# Nanobody variants against a Bacillales Nudix hydrolase

The starting design was a 125-residue nanobody that sat against a Nudix hydrolase domain-containing protein from Bacillales, mainly through CDR2 and CDR3. All structures and binding outcomes here were computed predictions, not measurements.

Target sequence: MKIRTVSLCLIRRDDQILVEEIVDEVLKKRLYRPIGGTVEHGENSKQTVIREVMEEIGAEIEEPKLSFVIENIFEYLEETGHEIDFIYEAQLRDRKLYNQEHINGLEGESKYNAVWKPIIGFLNNQHEKLIPDGLLELLLNQHKENISNIKHTSTT

Starting nanobody: EVQLLESGGGEVQPGGSLRLSCAASGFTFSKYFMSWYRQAPGKQREWVSTITDDGKTLYAESVKGRFTISRDNAKNTLYLQMSSLRAEDTAVYYCAKYKRNHFYDFAAQSKVDYWGQGTLVTVKP

The two are predicted to dock like this:
Amino acid sequence: MKIRTVSLCLIRRDDQILVEEIVDEVLKKRLYRPIGGTVEHGENSKQTVIREVMEEIGAEIEEPKLSFVIENIFEYLEETGHEIDFIYEAQLRDRKLYNQEHINGLEGESKYNAVWKPIIGFLNNQHEKLIPDGLLELLLNQHKENISNIKHTSTT
Amino acid sequence: EVQLLESGGGEVQPGGSLRLSCAASGFTFSKYFMSWYRQAPGKQREWVSTITDDGKTLYAESVKGRFTISRDNAKNTLYLQMSSLRAEDTAVYYCAKYKRNHFYDFAAQSKVDYWGQGTLVTVKP
């Protein structure tokens, strides 16, 4: 099993974050993940997040800053997933995108939707889950002092 | 131009076997997750199986133990070995390429960016 390094971009609008929707046909759940993707050979995590936001929603980001690192070991479909998630915070350059309920993807022939979701709406929600694991806890606890920038998670 | 060309479909008796192939071109095959989906008459397209770029395999519960997905990166070909076939396996089978190598995209139809034209599998009642 390959360890994957992922860069994800937290883009906020008030108490909402910009996420992609993944309809999980196995779990019959809706999963939501910040825009981003896998770090490729020869690319650092900052380059990755800039590239992935452009590829996924056709948008430029400003001032990406690394805020968190999540070491995430989880079970999915009887496989162990293992990710190191670099969580960047950034702003969209085109401020008009903050006025849209959905931001459609521009990459390839596929239609890609990013949506604004309230962070609190994921709390105790059996049907909609924010991924990666640990991100919701980090976002809910941002007002607490002494929060670590490194989060370790393991499922079960 | 990305192309996915399925073959190997046909008619088979219950309990029989078939091997589907998908010839891929127009992209670096070895770098992408690849899947089989199927669509029975009058039903929605459903996920069957995924193979990752590093060779891990995932299966829908309905086919686990009967179907085996595999890939030959040297030949840019995806395979589905089907055995112990049942009438409910009757469908058009589609080869699918994912846009990205994200872990949770494995069974997400909305994350497929290219589809083959399909190959019909008929399991006689």
């Amino acid at each position: 099993m390959k360890i994957r390094t992922v860069s994800l971009c937290l883009i906020r609008r008030d108490d909402q974050i910009l996420v992609e929707e993944i309809v999980d046909e196995v779990l019959k759940k809706r999963l939501y993940r910040p825009i981003g993707g896998t770090v490729e050979h020869g690319e650092n995590s900052k380059q990755t997040v800039i590239r992935e936001v452009m590829e996924e929603i056709g948008a430029e980001i400003e001032e990406p800053k690394l805020s968190f690192v999540i070491e995430n070991i989880f079970e999915y479909l009887e496989e162990t997933g293992h990710e190191i998630d670099f969580i960047y915070e950034a702003q969209l350059r085109d401020r008009k995108l903050y006025n849209q309920e959905h931001i459609n993807g521009l990459e390839g022939e596929s239609k890609y939707n990013a949506v604004w979701k309230p962070i609190i709406g994921f709390l105790n929600n059996q049907h909609e889950k924010l991924i990666p694991d640990g991100l919701l806890e980090l976002l809910l606890n941002q007002h607490k002092e002494n929060i670590s920038n490194i989060k370790h998670t393991s499922t079960t | 131009e990305v192309q996915l060309l399925e073959s190997g479909g046909g008619e088979v008796q219950p309990g029989g076997s078939l091997r589907l192939s998908c010839a891929a071109s127009g992209f670096t095959f070895s770098k992408y997750f690849m899947s089989w989906y199927r669509q029975a008459p009058g039903k929605q397209r459903e996920w069957v199986s995924t193979i990752t770029d590093d060779g891990k395999t995932l299966y829908a519960e309905s086919v686990k133990g009967r179907f085996t997905i595999s890939r030959d990166n040297a030949k840019n070909t995806l395979y589905l070995q089907m055995s112990s076939l049942r009438a409910e396996d009757t469908a058009v089978y589609y080869c699918a390429k994912y846009k990205r190598n994200h872990f949770y995209d494995f069974a997400a139809q909305s994350k497929v960016d290219y589809w083959g034209q399909g190959t019909l599998v008929t399991v006689k009642p």

Numbering is sequential along each chain, rather than an antibody scheme. In CDR2, Asp53 and Asp54 met the target's basic Lys2 and Arg4. In CDR3, Phe103 and Tyr104 lay against target Phe74 and Tyr76, while Asp105 and Lys111 formed salt bridges with target Arg33 and Glu20, respectively.

## 1. V112T

Nanobody Val112, in CDR3, had no consistent target contact. With threonine there, computed binding stayed about level, so the parent sequence was kept. Thr112 made no lasting contact either, which probably explains the indifference.

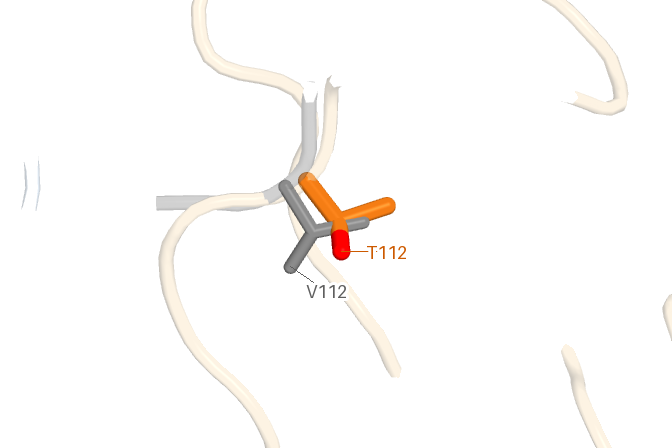
V112T has no target residue near enough to draw; close-ups show old side chains gray, new ones orange and target residues blue. Each close-up shows one of several predicted models, with close polar atoms joined by dashes; the text goes by what most predictions agree on, which may be fewer bonds.

## 2. D53K and R100K

Asp53 formed salt bridges with target Lys2 and Arg4, as CDR3's Arg100 did with target Glu20 and Glu56. The double substitution was predicted to bind far worse, and the design could not be placed reliably on the target. Repulsion between Lys53 and the basic patch was a plausible cause, though neither change was isolated.

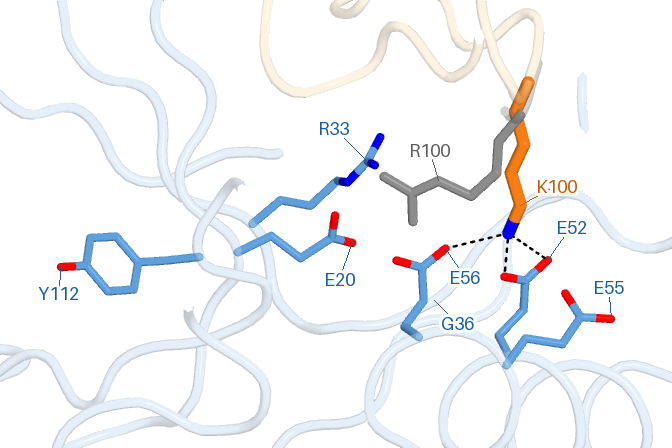
R100K with target residues including Glu20, Arg33 and Glu56.

## 3. H102F and S110N

In CDR3, His102 hydrogen-bonded to target Arg33 and touched Gly37, while the nanobody's Ser110 had no regular partner. Computed binding went up, and this design became the parent sequence.

Phe102 nestled against target Val6, Leu8, Arg33, Gly36 and Gly37. Asn110 hydrogen-bonded to the target backbone at Glu21 and Val23. The added nonpolar packing, the new hydrogen bonds or both could have been responsible.

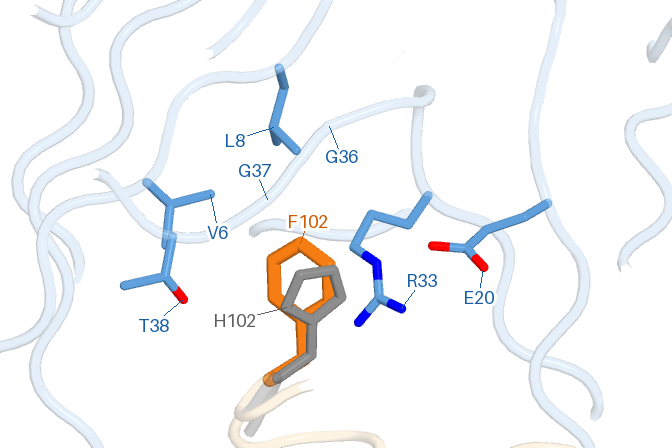
H102F with target residues including Val6, Leu8 and Arg33.

## 4. K56T

Lys56, in CDR2, rested against target Met1 and formed a salt bridge with Glu79. Threonine was predicted to boost binding and was carried forward. Thr56 touched both residues without the salt bridge. The contacts did not clearly explain the gain, though a shorter side chain may lose less flexibility on binding.

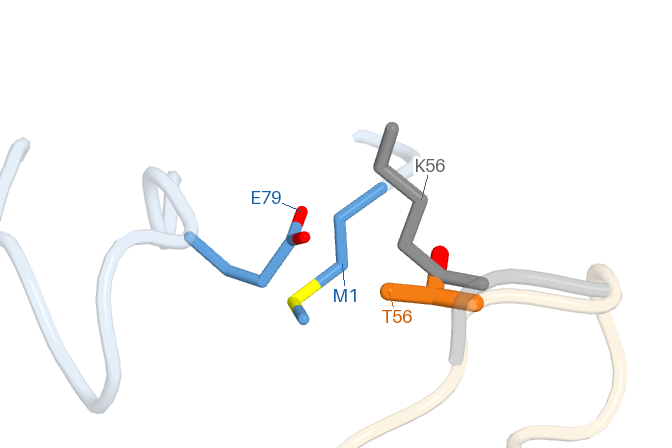
K56T beside target Met1 and Glu79.

## 5. R100K and Q109P

Arg100 paired with target Glu20 and lay near the like-charged Arg33, while Gln109, also in CDR3, hydrogen-bonded to target Glu25. Predicted binding hardly moved, and neither substitution was kept.

Lys100 paired with target Glu52 and Glu56 instead, and Pro109 touched target Glu25 without a hydrogen bond. Gains and losses may have cancelled.

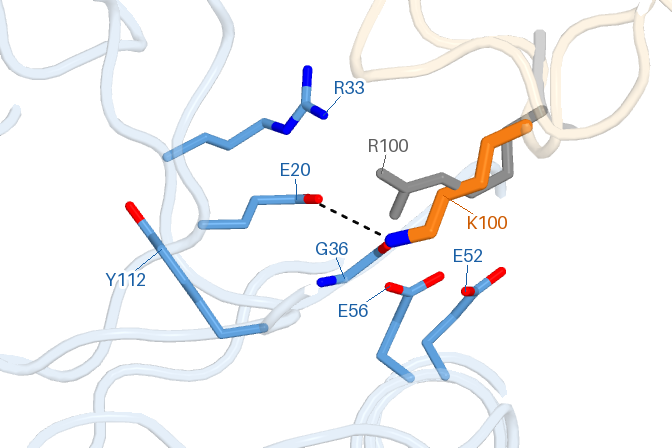
R100K with target residues including Glu20, Glu52 and Glu56.

## 6. D54A

Asp54 touched target Met1, hydrogen-bonded to the Lys2 backbone and formed a salt bridge with Arg4. Alanine was predicted to diminish binding. Ala54 only grazed target Lys2, suggesting that the carboxylate had helped anchor CDR2 to this basic patch.

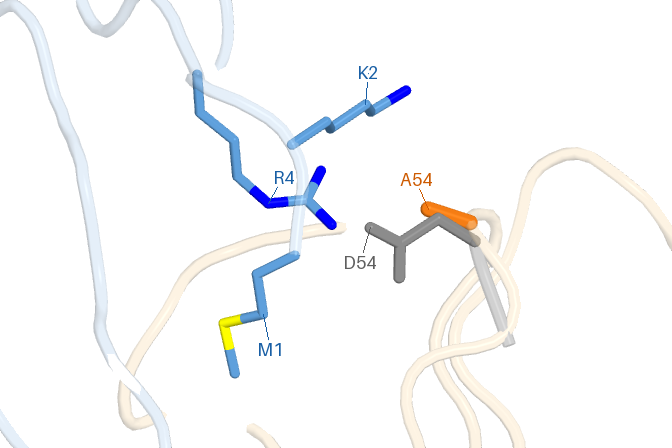
D54A beside target Met1, Lys2 and Arg4.

## 7. F103I and Y104H

Phe103 lay against target Met1, Arg4, Phe74, Gly81 and Glu83, with a backbone hydrogen bond to Arg33. Tyr104 touched target Leu31, Phe74, Tyr76 and Ile131. This design was more likely to bind, by the model, and became the parent sequence.

Ile103 gained target Tyr76 while losing Glu83 and Arg33, and His104 retained the tyrosine's partners. Smaller side chains may have fitted this largely hydrophobic surface more comfortably, but neither could be credited alone.

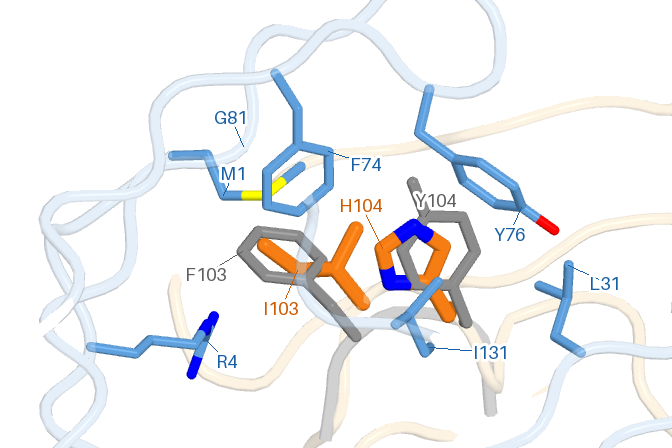
F103I and Y104H with target residues including Leu31, Phe74 and Tyr76.

## 8. F102W and Q109N

Phe102 occupied the site around target Val6 and Leu8, while Gln109 only brushed target Val23 and Glu25. Computed binding went down sharply.

Trp102 kept the same neighbors and added a hydrogen bond to target Thr38, and Asn109 remained peripheral. However, nanobody Asp54 lost its salt bridge to target Arg4. The larger ring may have shifted the binder, although an effect of Asn109 could not be excluded.

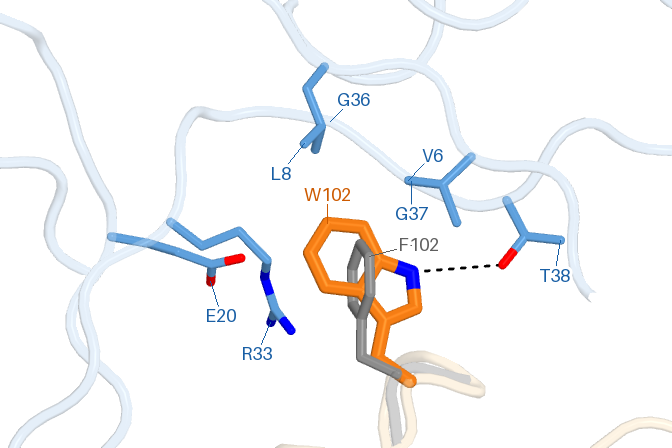
F102W with target residues including Val6, Leu8 and Thr38.

## 9. D53Y and F102A

Asp53 paired with target Lys2 and Arg4, and Phe102 supplied the packing around target Val6 and Leu8. With both replaced, the design was predicted to bind worse.

Tyr53 hydrogen-bonded to the target's Lys2 backbone but formed no salt bridges, and Ala102 scarcely reached target Arg4 and Arg33. Lost charge pairing and lost packing were both plausible costs.

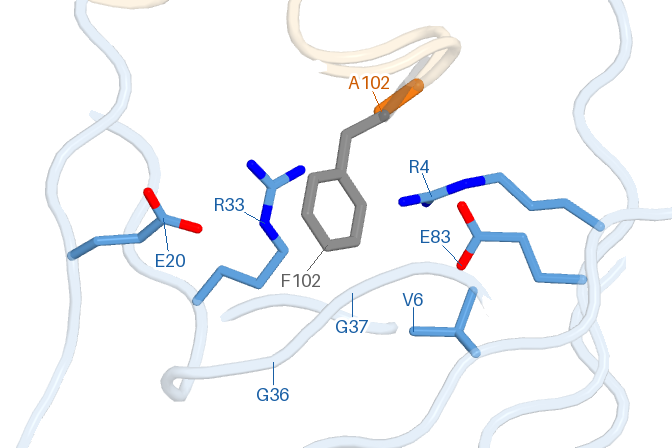
F102A with target residues including Arg4, Val6 and Arg33.

## 10. N110W

Asn110 held the target backbone at Glu21 and Val23. Tryptophan made the nanobody less likely to bind, by the model. Trp110 lost those hydrogen bonds and only skimmed target Lys111 and Tyr112, probably because it was too bulky to sit where asparagine had.

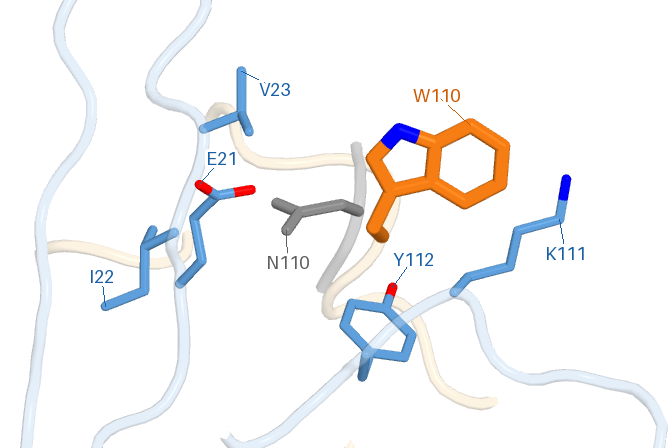
N110W with target Glu21, Ile22, Val23, Lys111 and Tyr112.

## 11. K99R and A107P

In CDR3, Lys99 lightly touched target Glu55 and Tyr112, and Ala107 shared a backbone hydrogen bond with target Glu25. Computed binding was essentially unchanged, so the parent sequence stayed.

Arg99 gained a salt bridge to target Glu56 and a hydrogen bond to the Glu107 backbone. Pro107, which has no backbone NH, exchanged its hydrogen bond for packing against target Val26 and Tyr76. The trade appeared roughly even.

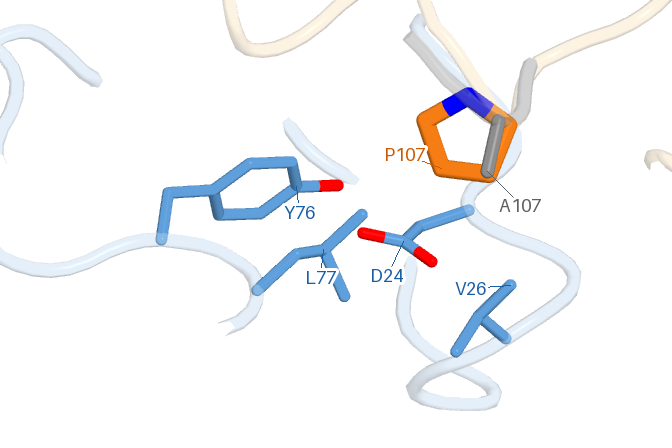
A107P with target Asp24, Val26, Tyr76 and Leu77.

## 12. F33R and F102W

Phe33, in CDR1, leaned on target Arg4, while Phe102 sat against target Val6 and Leu8. Together, the substitutions were predicted to diminish binding greatly.

Arg33 of the nanobody found no stable partner, perhaps repelled by target Arg4. Trp102 kept its neighbors, but Asp54 again lost its salt bridge to target Arg4. That echo of design 8 cast suspicion on tryptophan without isolating it.

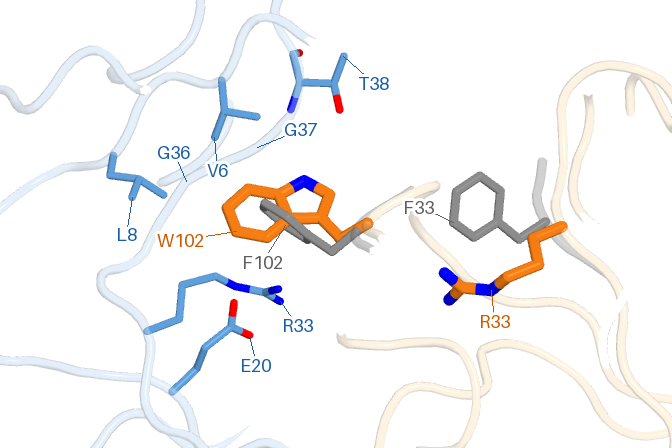
F102W and F33R with target residues including Val6, Leu8 and Gly37.

## 13. R100K

In the current parent sequence, Arg100 formed a salt bridge with target Glu56. Lysine alone was predicted to bind about equally well and was not adopted.

Lys100 paired with target Glu52 and Glu56, so either positive side chain seemed to suit this acidic patch. That pointed toward D53K as the problem in design 2, albeit in a different background.

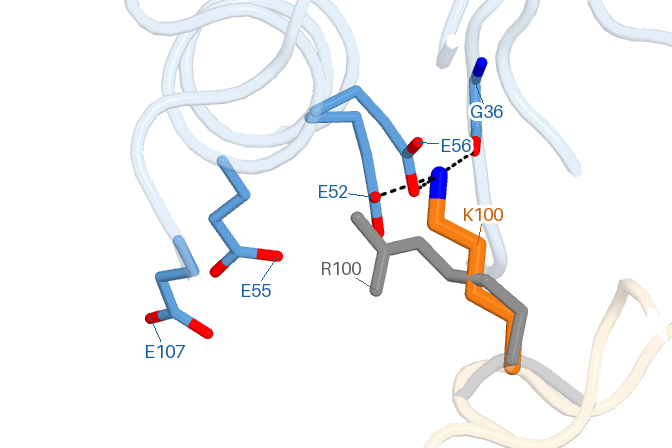
R100K with target residues including Glu52, Glu55 and Glu56.

## 14. F106W and N110F

Phe106, in CDR3, contacted target Met1 and Tyr76, and Asn110 bonded to the target backbone. Computed binding went down steeply. No trustworthy binding arrangement emerged, so crowding by the two larger side chains remained a guess.

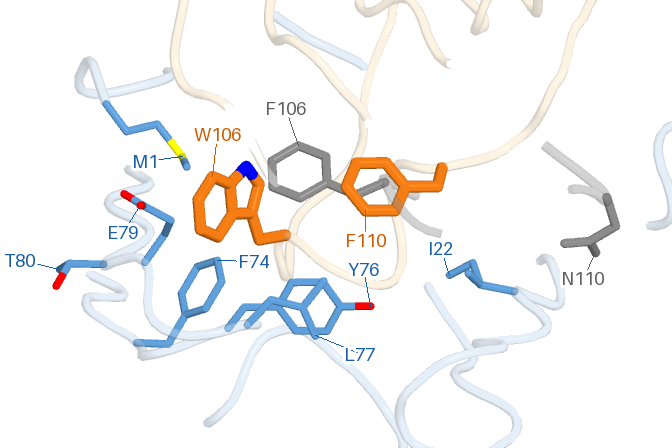
F106W and N110F laid onto the parent sequence's pose, with target residues including Met1, Ile22 and Tyr76.

## 15. N110Y

This substitution replaced Asn110, the partner of target Glu21 and Val23, with tyrosine. The design was predicted to bind far worse.

Tyr110 preserved the hydrogen bonds to both, but neighboring nanobody Lys111 lost its contacts with target Glu21 and Ile22. The ring may have displaced the loop, though the contacts only partly explained so large a drop.

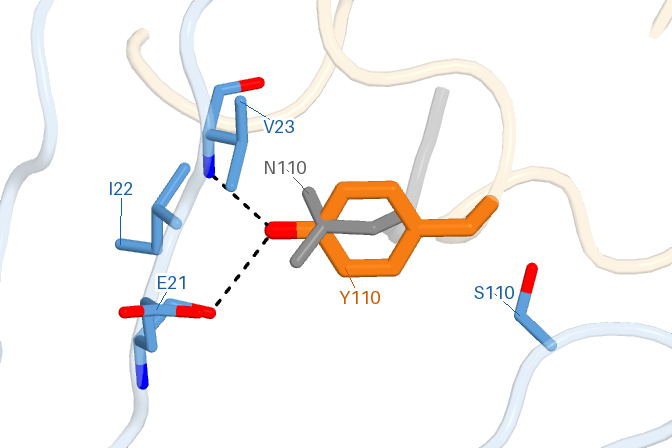
N110Y with target Glu21, Ile22, Val23 and Ser110.

## What the predictions favored

Design 7 ranked best overall. It carried K56T, H102F, F103I, Y104H and S110N, had a confidently modeled interface, and was predicted to bind far better than the start.

Final sequence: EVQLLESGGGEVQPGGSLRLSCAASGFTFSKYFMSWYRQAPGKQREWVSTITDDGTTLYAESVKGRFTISRDNAKNTLYLQMSSLRAEDTAVYYCAKYKRNFIHDFAAQNKVDYWGQGTLVTVKP

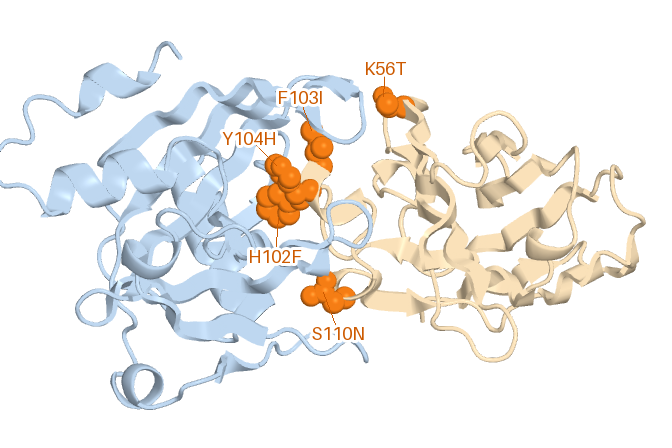
The final complex, with the target pale blue, the nanobody pale orange and side chains differing from the start as orange spheres.

In CDR2, the predictions favored aspartates at 53 and 54 facing target Lys2 and Arg4, and threonine over lysine at 56. In CDR3, they favored phenylalanine at 102 against target Val6 and Leu8, the Ile103 and His104 pair against target Phe74 and Tyr76, and a compact, polar asparagine at 110 along the target backbone. Position 100 accepted either arginine or lysine.

The clearest things to avoid were removing the carboxylate at 54 and placing aromatic bulk at 110. Paired substitutions also argued, less directly, against replacing the nanobody's Phe33 or Asp53, and against tryptophan or alanine at 102.